# Antibody design against a DUF7660 domain-containing protein

The target is a DUF7660 domain-containing protein from a Chitinophagaceae bacterium.

Target sequence: MQFPDTNNINSRESFIEFIELLHADLNQNKEKWENSTLETFLETLAQYAKDIQGYYDYSTPGINADTPSWKVFADMLIGASVYE

Starting antibody Fv, numbered sequentially along each chain: VH: DVQLQESGPSLVKPSQTLSLTCSVTGDSISSFFWSWIRKFPGNRLEYMGYVFYNDDTIYNPSLKSRISITRDTSKNQYYLDLNSVTTEDTATYYCANRNGRYWGQGTLVTVSA VL: DIVLTQSPATLSVTPGNSVSLSCRASQSVGYRLHWYQQKSHESPRLLIKARGERMSGIPSRFSGSGSGTDFTLSINSVETEDFGMYFCQQNQPFLITFGGGTKLEIK

Every structure and effect reported here rests on computational prediction of the interface, not on measurement.

## Around target Tyr55

Round 1 changes heavy-chain Asp56 to Tyr and light-chain Phe94 to Leu. Swapped into the starting design, the pair sharply impairs predicted binding. Asp56 originally hydrogen-bonds to target Tyr55, while Phe94 lies against target Tyr48, Asp51, Gly54, Tyr55 and Tyr83. The variant cannot be placed reliably, so blaming the lost carboxylate or aromatic ring is only an inference. The starting design remains the incumbent.

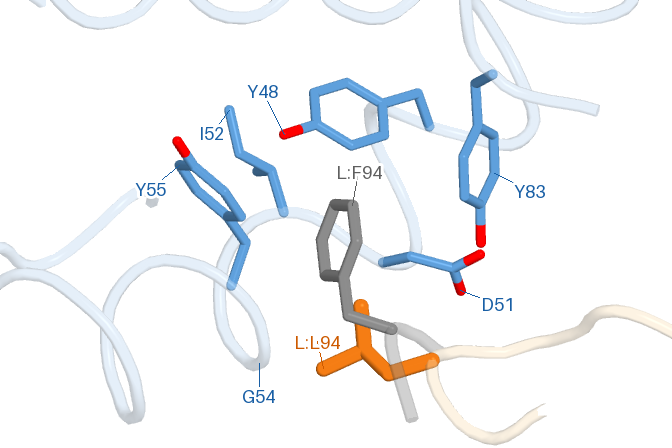
Light-chain Phe94 to Leu beside target Tyr48, Tyr55 and Tyr83, with the old side chain gray, the new one orange and target residues blue. The close-ups each come from a single predicted structure, whose polar contacts are dashed; the text counts only contacts that most of the models share.

## The heavy-chain loops

Round 2 changes heavy-chain Ser28 to Trp and Arg98 to Tyr. This variant shows a large gain in predicted affinity. Trp28 reaches target Met1, where serine had no lasting contact. Tyr98, like the arginine, only grazes target Val82, Tyr83 and Glu84. Elsewhere, heavy-chain Tyr53 and Asn54 gain hydrogen bonds to target Asp75 and Thr6, respectively, so the benefit may come from better seating of CDR-H2. Both changes enter the incumbent.

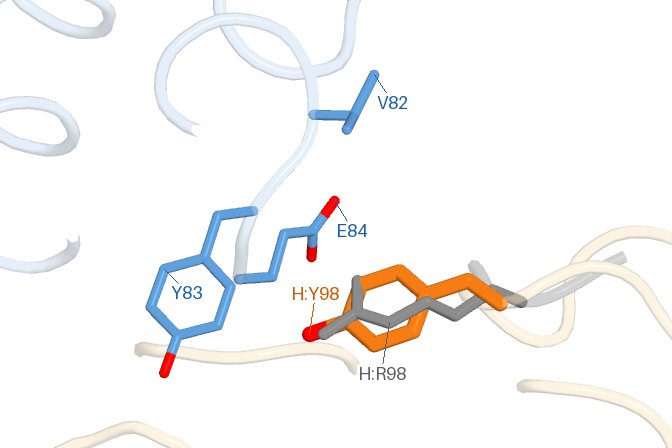
Heavy-chain Arg98 to Tyr beside target Val82, Tyr83 and Glu84.

Round 3 changes heavy-chain Tyr53 to Val and Asn99 to Gln. Bottom line: much poorer predicted binding. Val53 still meets target Phe3 but loses the tyrosine's contact with target Ile78 and its hydrogen bond to Asp75. Gln99 gives up a hydrogen bond to target Glu34 and rests against Glu84. Valine's short reach and missing hydroxyl are plausible costs, though neither change is isolated. Both are dropped.

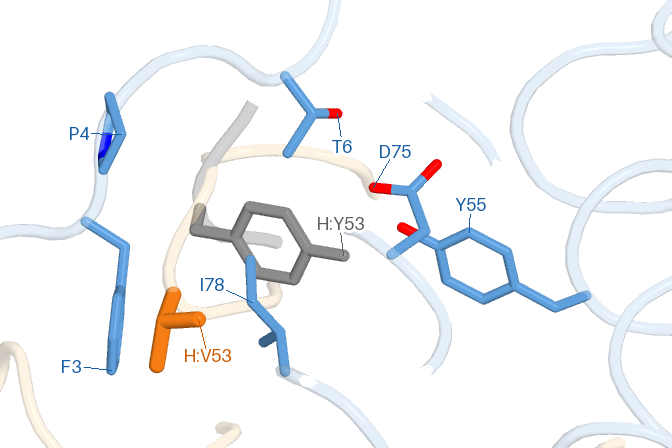
Heavy-chain Tyr53 to Val beside target Phe3, Asp75 and Ile78.

## CDR-L3 and the target's tyrosines

Round 4 changes light-chain Phe94 to Tyr and Leu95 to Ile. Placed in the incumbent, they severely weaken modelled binding. Tyr94 keeps target Asp51 and Tyr55 but loses Tyr48, Gly54 and Tyr83, perhaps because its hydroxyl fits poorly among them. Ile95 meets target Tyr58 just as leucine does. The incumbent stands.

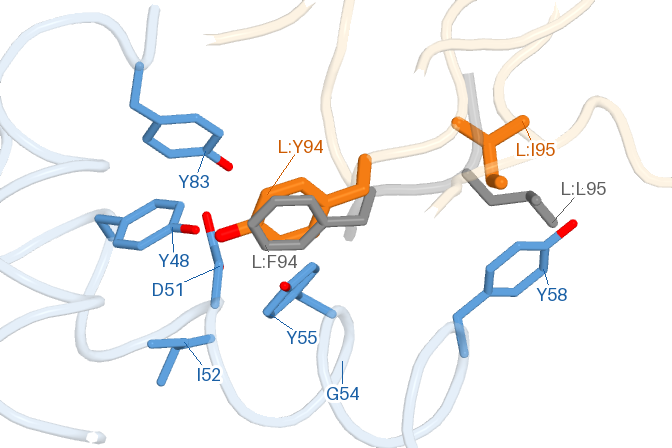
Light-chain Phe94 to Tyr and Leu95 to Ile beside target Asp51, Tyr55 and Tyr58.

Round 5 changes heavy-chain Ser30 to Thr, light-chain Phe94 to Trp and light-chain Leu95 to Ile. Against the target, this variant gains predicted affinity. Trp94 contacts target Tyr48, Gly54, Tyr55 and Tyr83 as phenylalanine does, adds Tyr58, and hydrogen-bonds to the Asp51 backbone. Ile95 stays on target Tyr58, and Thr30 preserves a backbone hydrogen bond with target Phe3.

The indole's broad face and NH donor plausibly suit this aromatic patch, but the credit cannot be separated. Salt bridges also shift: light-chain Arg32 gains target Asp51, heavy-chain Arg101 gains target Glu84, and heavy-chain Asp27 loses target Lys32. All three changes carry forward.

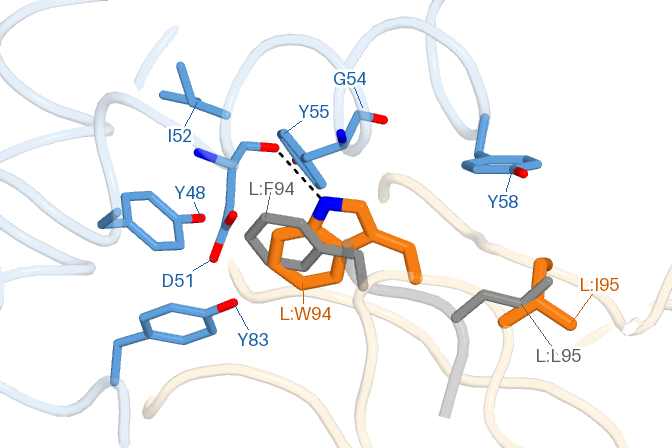
Light-chain Phe94 to Trp and Leu95 to Ile beside target Tyr48, Asp51, Tyr55, Tyr58 and Tyr83.

## Aromatic contacts across both chains

Round 6 changes heavy-chain Phe52 to Met and Tyr98 to Phe. The upshot is poorer computed binding. Met52 retains the contact with target Tyr55, and Phe98 settles against target Tyr83, whereas Tyr98 only skims the surface. Heavy-chain Asp56 stops packing against target Tyr55. That tyrosine may prefer a rigid aromatic neighbor to flexible methionine, but the contacts give no clear explanation. Neither change is kept.

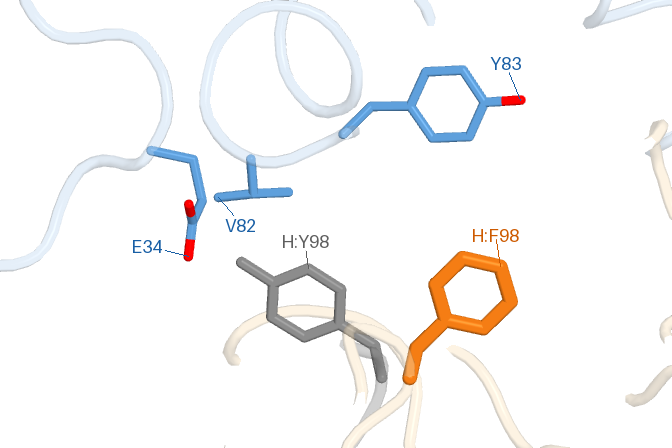
Heavy-chain Tyr98 to Phe beside target Glu34, Val82 and Tyr83.

Round 7 changes heavy-chain Tyr53 to Ser and light-chain Ile95 to Phe. Swapped in together, they greatly impair predicted binding. Ser53 loses target Ile78 and Asp75 and scarcely reaches Phe3. Phe95, despite its size, only brushes target Tyr58. As in round 3, a small residue at heavy-chain position 53 appears unable to do both of tyrosine's jobs, packing and hydrogen bonding. The incumbent stays.

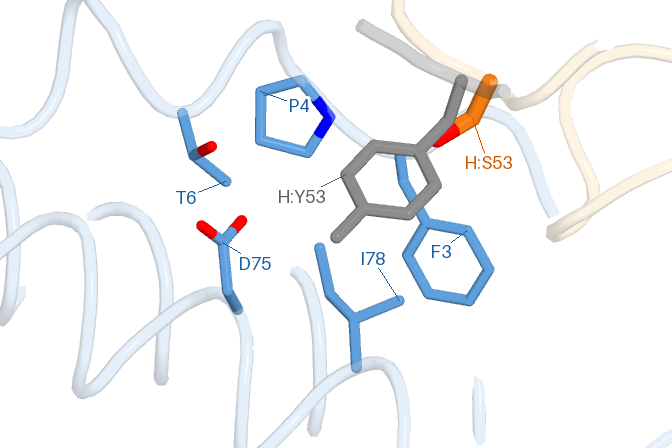
Heavy-chain Tyr53 to Ser beside target Phe3, Asp75 and Ile78.

Round 8 changes heavy-chain Thr30 to Ser, light-chain Trp94 to Phe and light-chain Ile95 to Pro. The variant suffers a large loss in expected affinity, with no dependable bound structure. Ser30 and Phe94 simply restore the round 2 design, which does have defined contacts, so suspicion falls on Pro95. Proline restricts the backbone and may distort the loop facing target Tyr55 and Tyr58. Nothing carries forward.

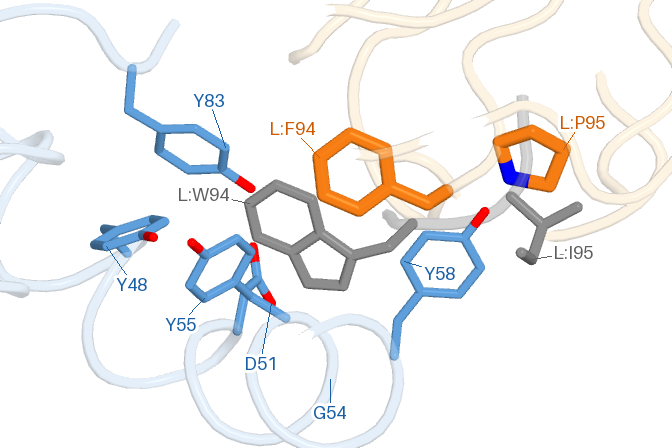
Light-chain Trp94 to Phe and Ile95 to Pro beside target Tyr48, Tyr55, Tyr58 and Tyr83.

## The target's N-terminus and acidic residues

Round 9 changes heavy-chain Thr30 to Ser and light-chain Pro93 to Asp. Bottom line: weaker modelled binding. Ser30 loses the backbone hydrogen bond with target Phe3, although serine supports that bond in the round 2 design. Asp93 gives up proline's contact with target Asp51. Repulsion between the two carboxylates, or a looser loop, could be responsible. The incumbent is unchanged.

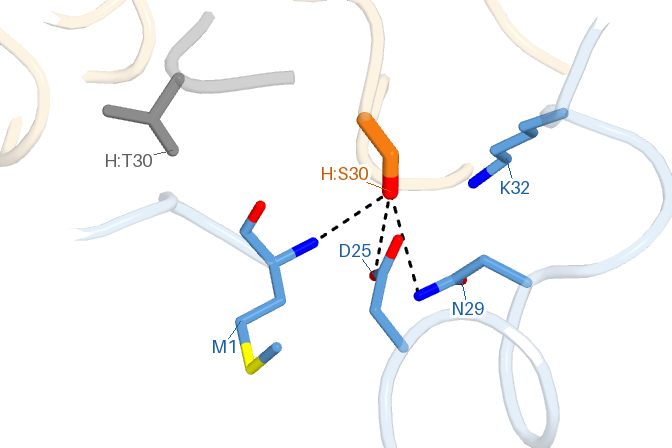
Heavy-chain Thr30 to Ser near target Met1 and Lys32, with the old binder laid onto the new pose.

Round 10 changes heavy-chain Asn99 to Gln and Arg101 to Trp. In the incumbent, the pair reduces predicted binding. Asn99 hydrogen-bonds to target Glu84, and Arg101 forms salt bridges with target Glu34 and Glu84, but their replacements make only glancing contact. Light-chain His34 and Asn91 pick up hydrogen bonds to target Glu84, which apparently do not make up for the missing positive charge. Both changes are discarded.

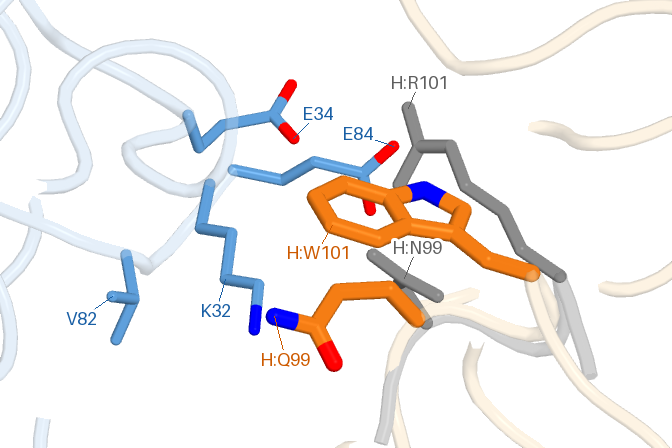
Heavy-chain Arg101 to Trp and Asn99 to Gln beside target Lys32, Glu34, Val82 and Glu84.

Round 11 changes heavy-chain Ser31 to Phe and Asn99 to Tyr. This variant loses computed affinity. Phe31 lies against target Phe3, Lys32 and Val82, where serine hardly engages. Tyr99 hydrogen-bonds to the backbone of target Glu84 instead of its side chain. The added packing leaves the loss unexplained, though bulky rings could strain these loops. The incumbent holds.

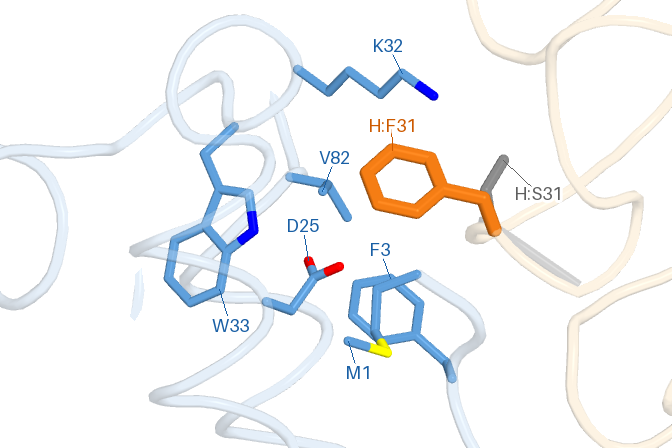
Heavy-chain Ser31 to Phe beside target Phe3, Lys32 and Val82.

Round 12 changes heavy-chain Ser31 to Thr, heavy-chain Arg101 to Gly and light-chain Lys49 to Arg. Net result: predicted binding is essentially unaffected. Thr31 meets target Met1. Gly101 abandons the salt bridges to target Glu34 and Glu84, but framework Arg49 takes them over, where lysine made only slight contact. Read alongside round 10, this suggests that the acidic pair wants a positive partner and that either chain can supply it. The incumbent is retained.

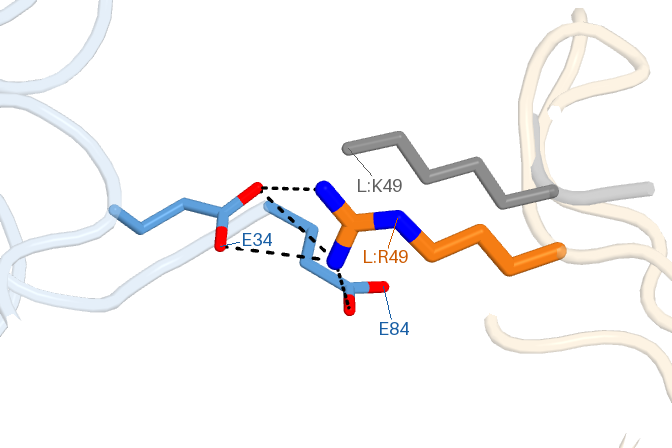
Light-chain Lys49 to Arg beside target Glu34 and Glu84.

## Target Tyr55 and Glu84

Round 13 changes heavy-chain Asp56 to His, heavy-chain Asn99 to Phe and light-chain Trp94 to Tyr. Introduced together, they strongly impair expected binding. The replaced residues hydrogen-bond to target Tyr55, Glu84 and the Asp51 backbone, respectively. Disturbing these bonds along with the indole packing is a likely cost, but the variant's placement is too uncertain to show new contacts. None is adopted.

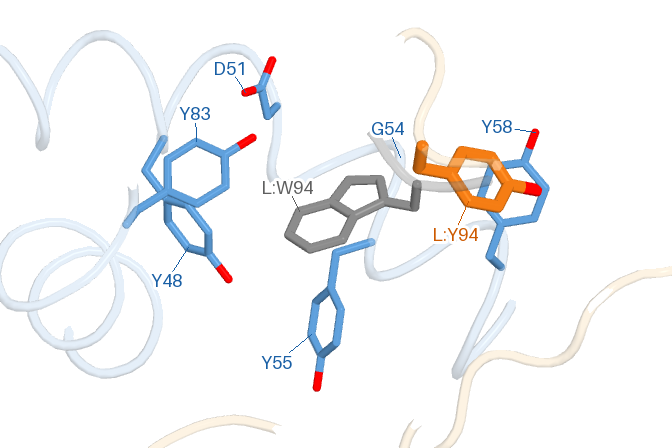
Light-chain Trp94 to Tyr near target Tyr48, Asp51, Tyr55 and Tyr83, with the variant laid onto the earlier design's pose.

## The interface rim

Round 14 changes heavy-chain Trp28 to Ser and Gly100 to Tyr. The variant shows a gain in modelled affinity. Ser28 contacts target Gln2 as tryptophan does, and position 100 has no persistent target contact before or after. Nearby, heavy-chain Gly26 gains a backbone hydrogen bond to target Lys32, while heavy-chain Asp27 regains its salt bridge to that lysine and bonds to the target Met1 backbone. Serine may let CDR-H1 settle closer, or Tyr100 may steady CDR-H3. Both changes join the incumbent.

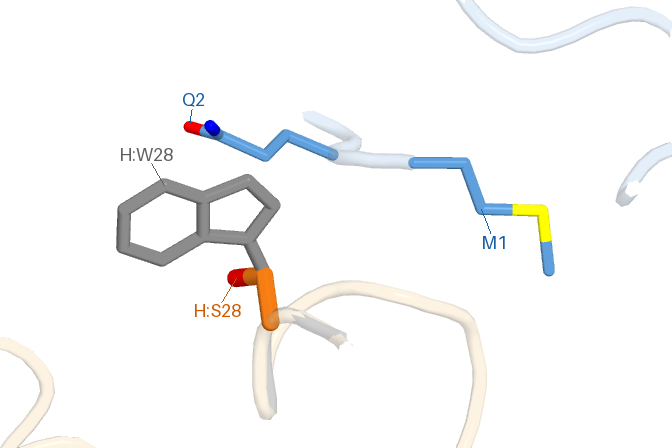
Heavy-chain Trp28 to Ser beside target Met1 and Gln2.

Round 15 changes light-chain Val29 to Ile and Gly30 to Glu. Bottom line: about the same predicted binding. Neither position engages the target consistently in either form, which probably explains why the extra bulk and charge matter little. The changes are not kept.

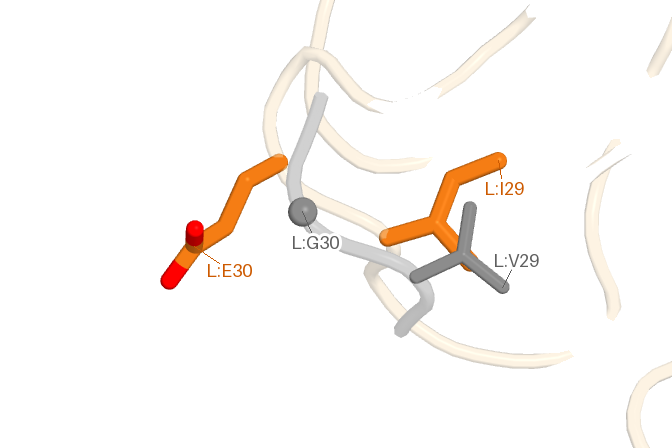
Light-chain Val29 to Ile and Gly30 to Glu, with no target residue close enough to be drawn.

## The whole interface

The best design is the round 14 incumbent, predicted to bind far better than the start and modelled with a confident interface. It differs from the start by heavy-chain Thr30, Tyr98 and Tyr100 and light-chain Trp94 and Ile95.

Final design: VH: DVQLQESGPSLVKPSQTLSLTCSVTGDSITSFFWSWIRKFPGNRLEYMGYVFYNDDTIYNPSLKSRISITRDTSKNQYYLDLNSVTTEDTATYYCANYNYRYWGQGTLVTVSA VL: DIVLTQSPATLSVTPGNSVSLSCRASQSVGYRLHWYQQKSHESPRLLIKARGERMSGIPSRFSGSGSGTDFTLSINSVETEDFGMYFCQQNQPWIITFGGGTKLEIK

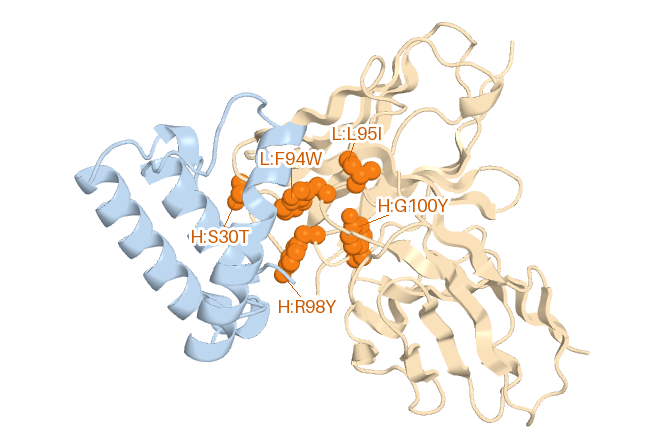
The final complex, with the target pale blue, the binder pale orange and side chains that differ from the start as orange spheres.

Because changes come in groups, preferences at single positions remain inferences. On the patch formed by target Tyr48, Tyr55, Tyr58 and Tyr83, the predictions favor a broad aromatic with a hydrogen-bond donor, light-chain Trp94, flanked by Pro93 and an aliphatic residue at 95. In CDR-H2, they favor heavy-chain Tyr53 to span target Phe3, Ile78 and Asp75, with heavy-chain Phe52 and Asp56 offering a ring and a hydrogen-bond acceptor to target Tyr55.

At target Glu34 and Glu84, they favor compact, polar heavy-chain Asn99 and an arginine at either heavy-chain 101 or light-chain 49. Near the target's N-terminus, they favor small residues at heavy-chain 28, 30 and 31, with heavy-chain Asp27 pairing with target Lys32.

The predictions argue against Leu or Tyr at light-chain 94, Pro or Phe at light-chain 95, and Asp at light-chain 93. They also disfavor shrinking heavy-chain Tyr53, enlarging heavy-chain Asn99, and removing the arginine at the target's acidic pair without supplying another.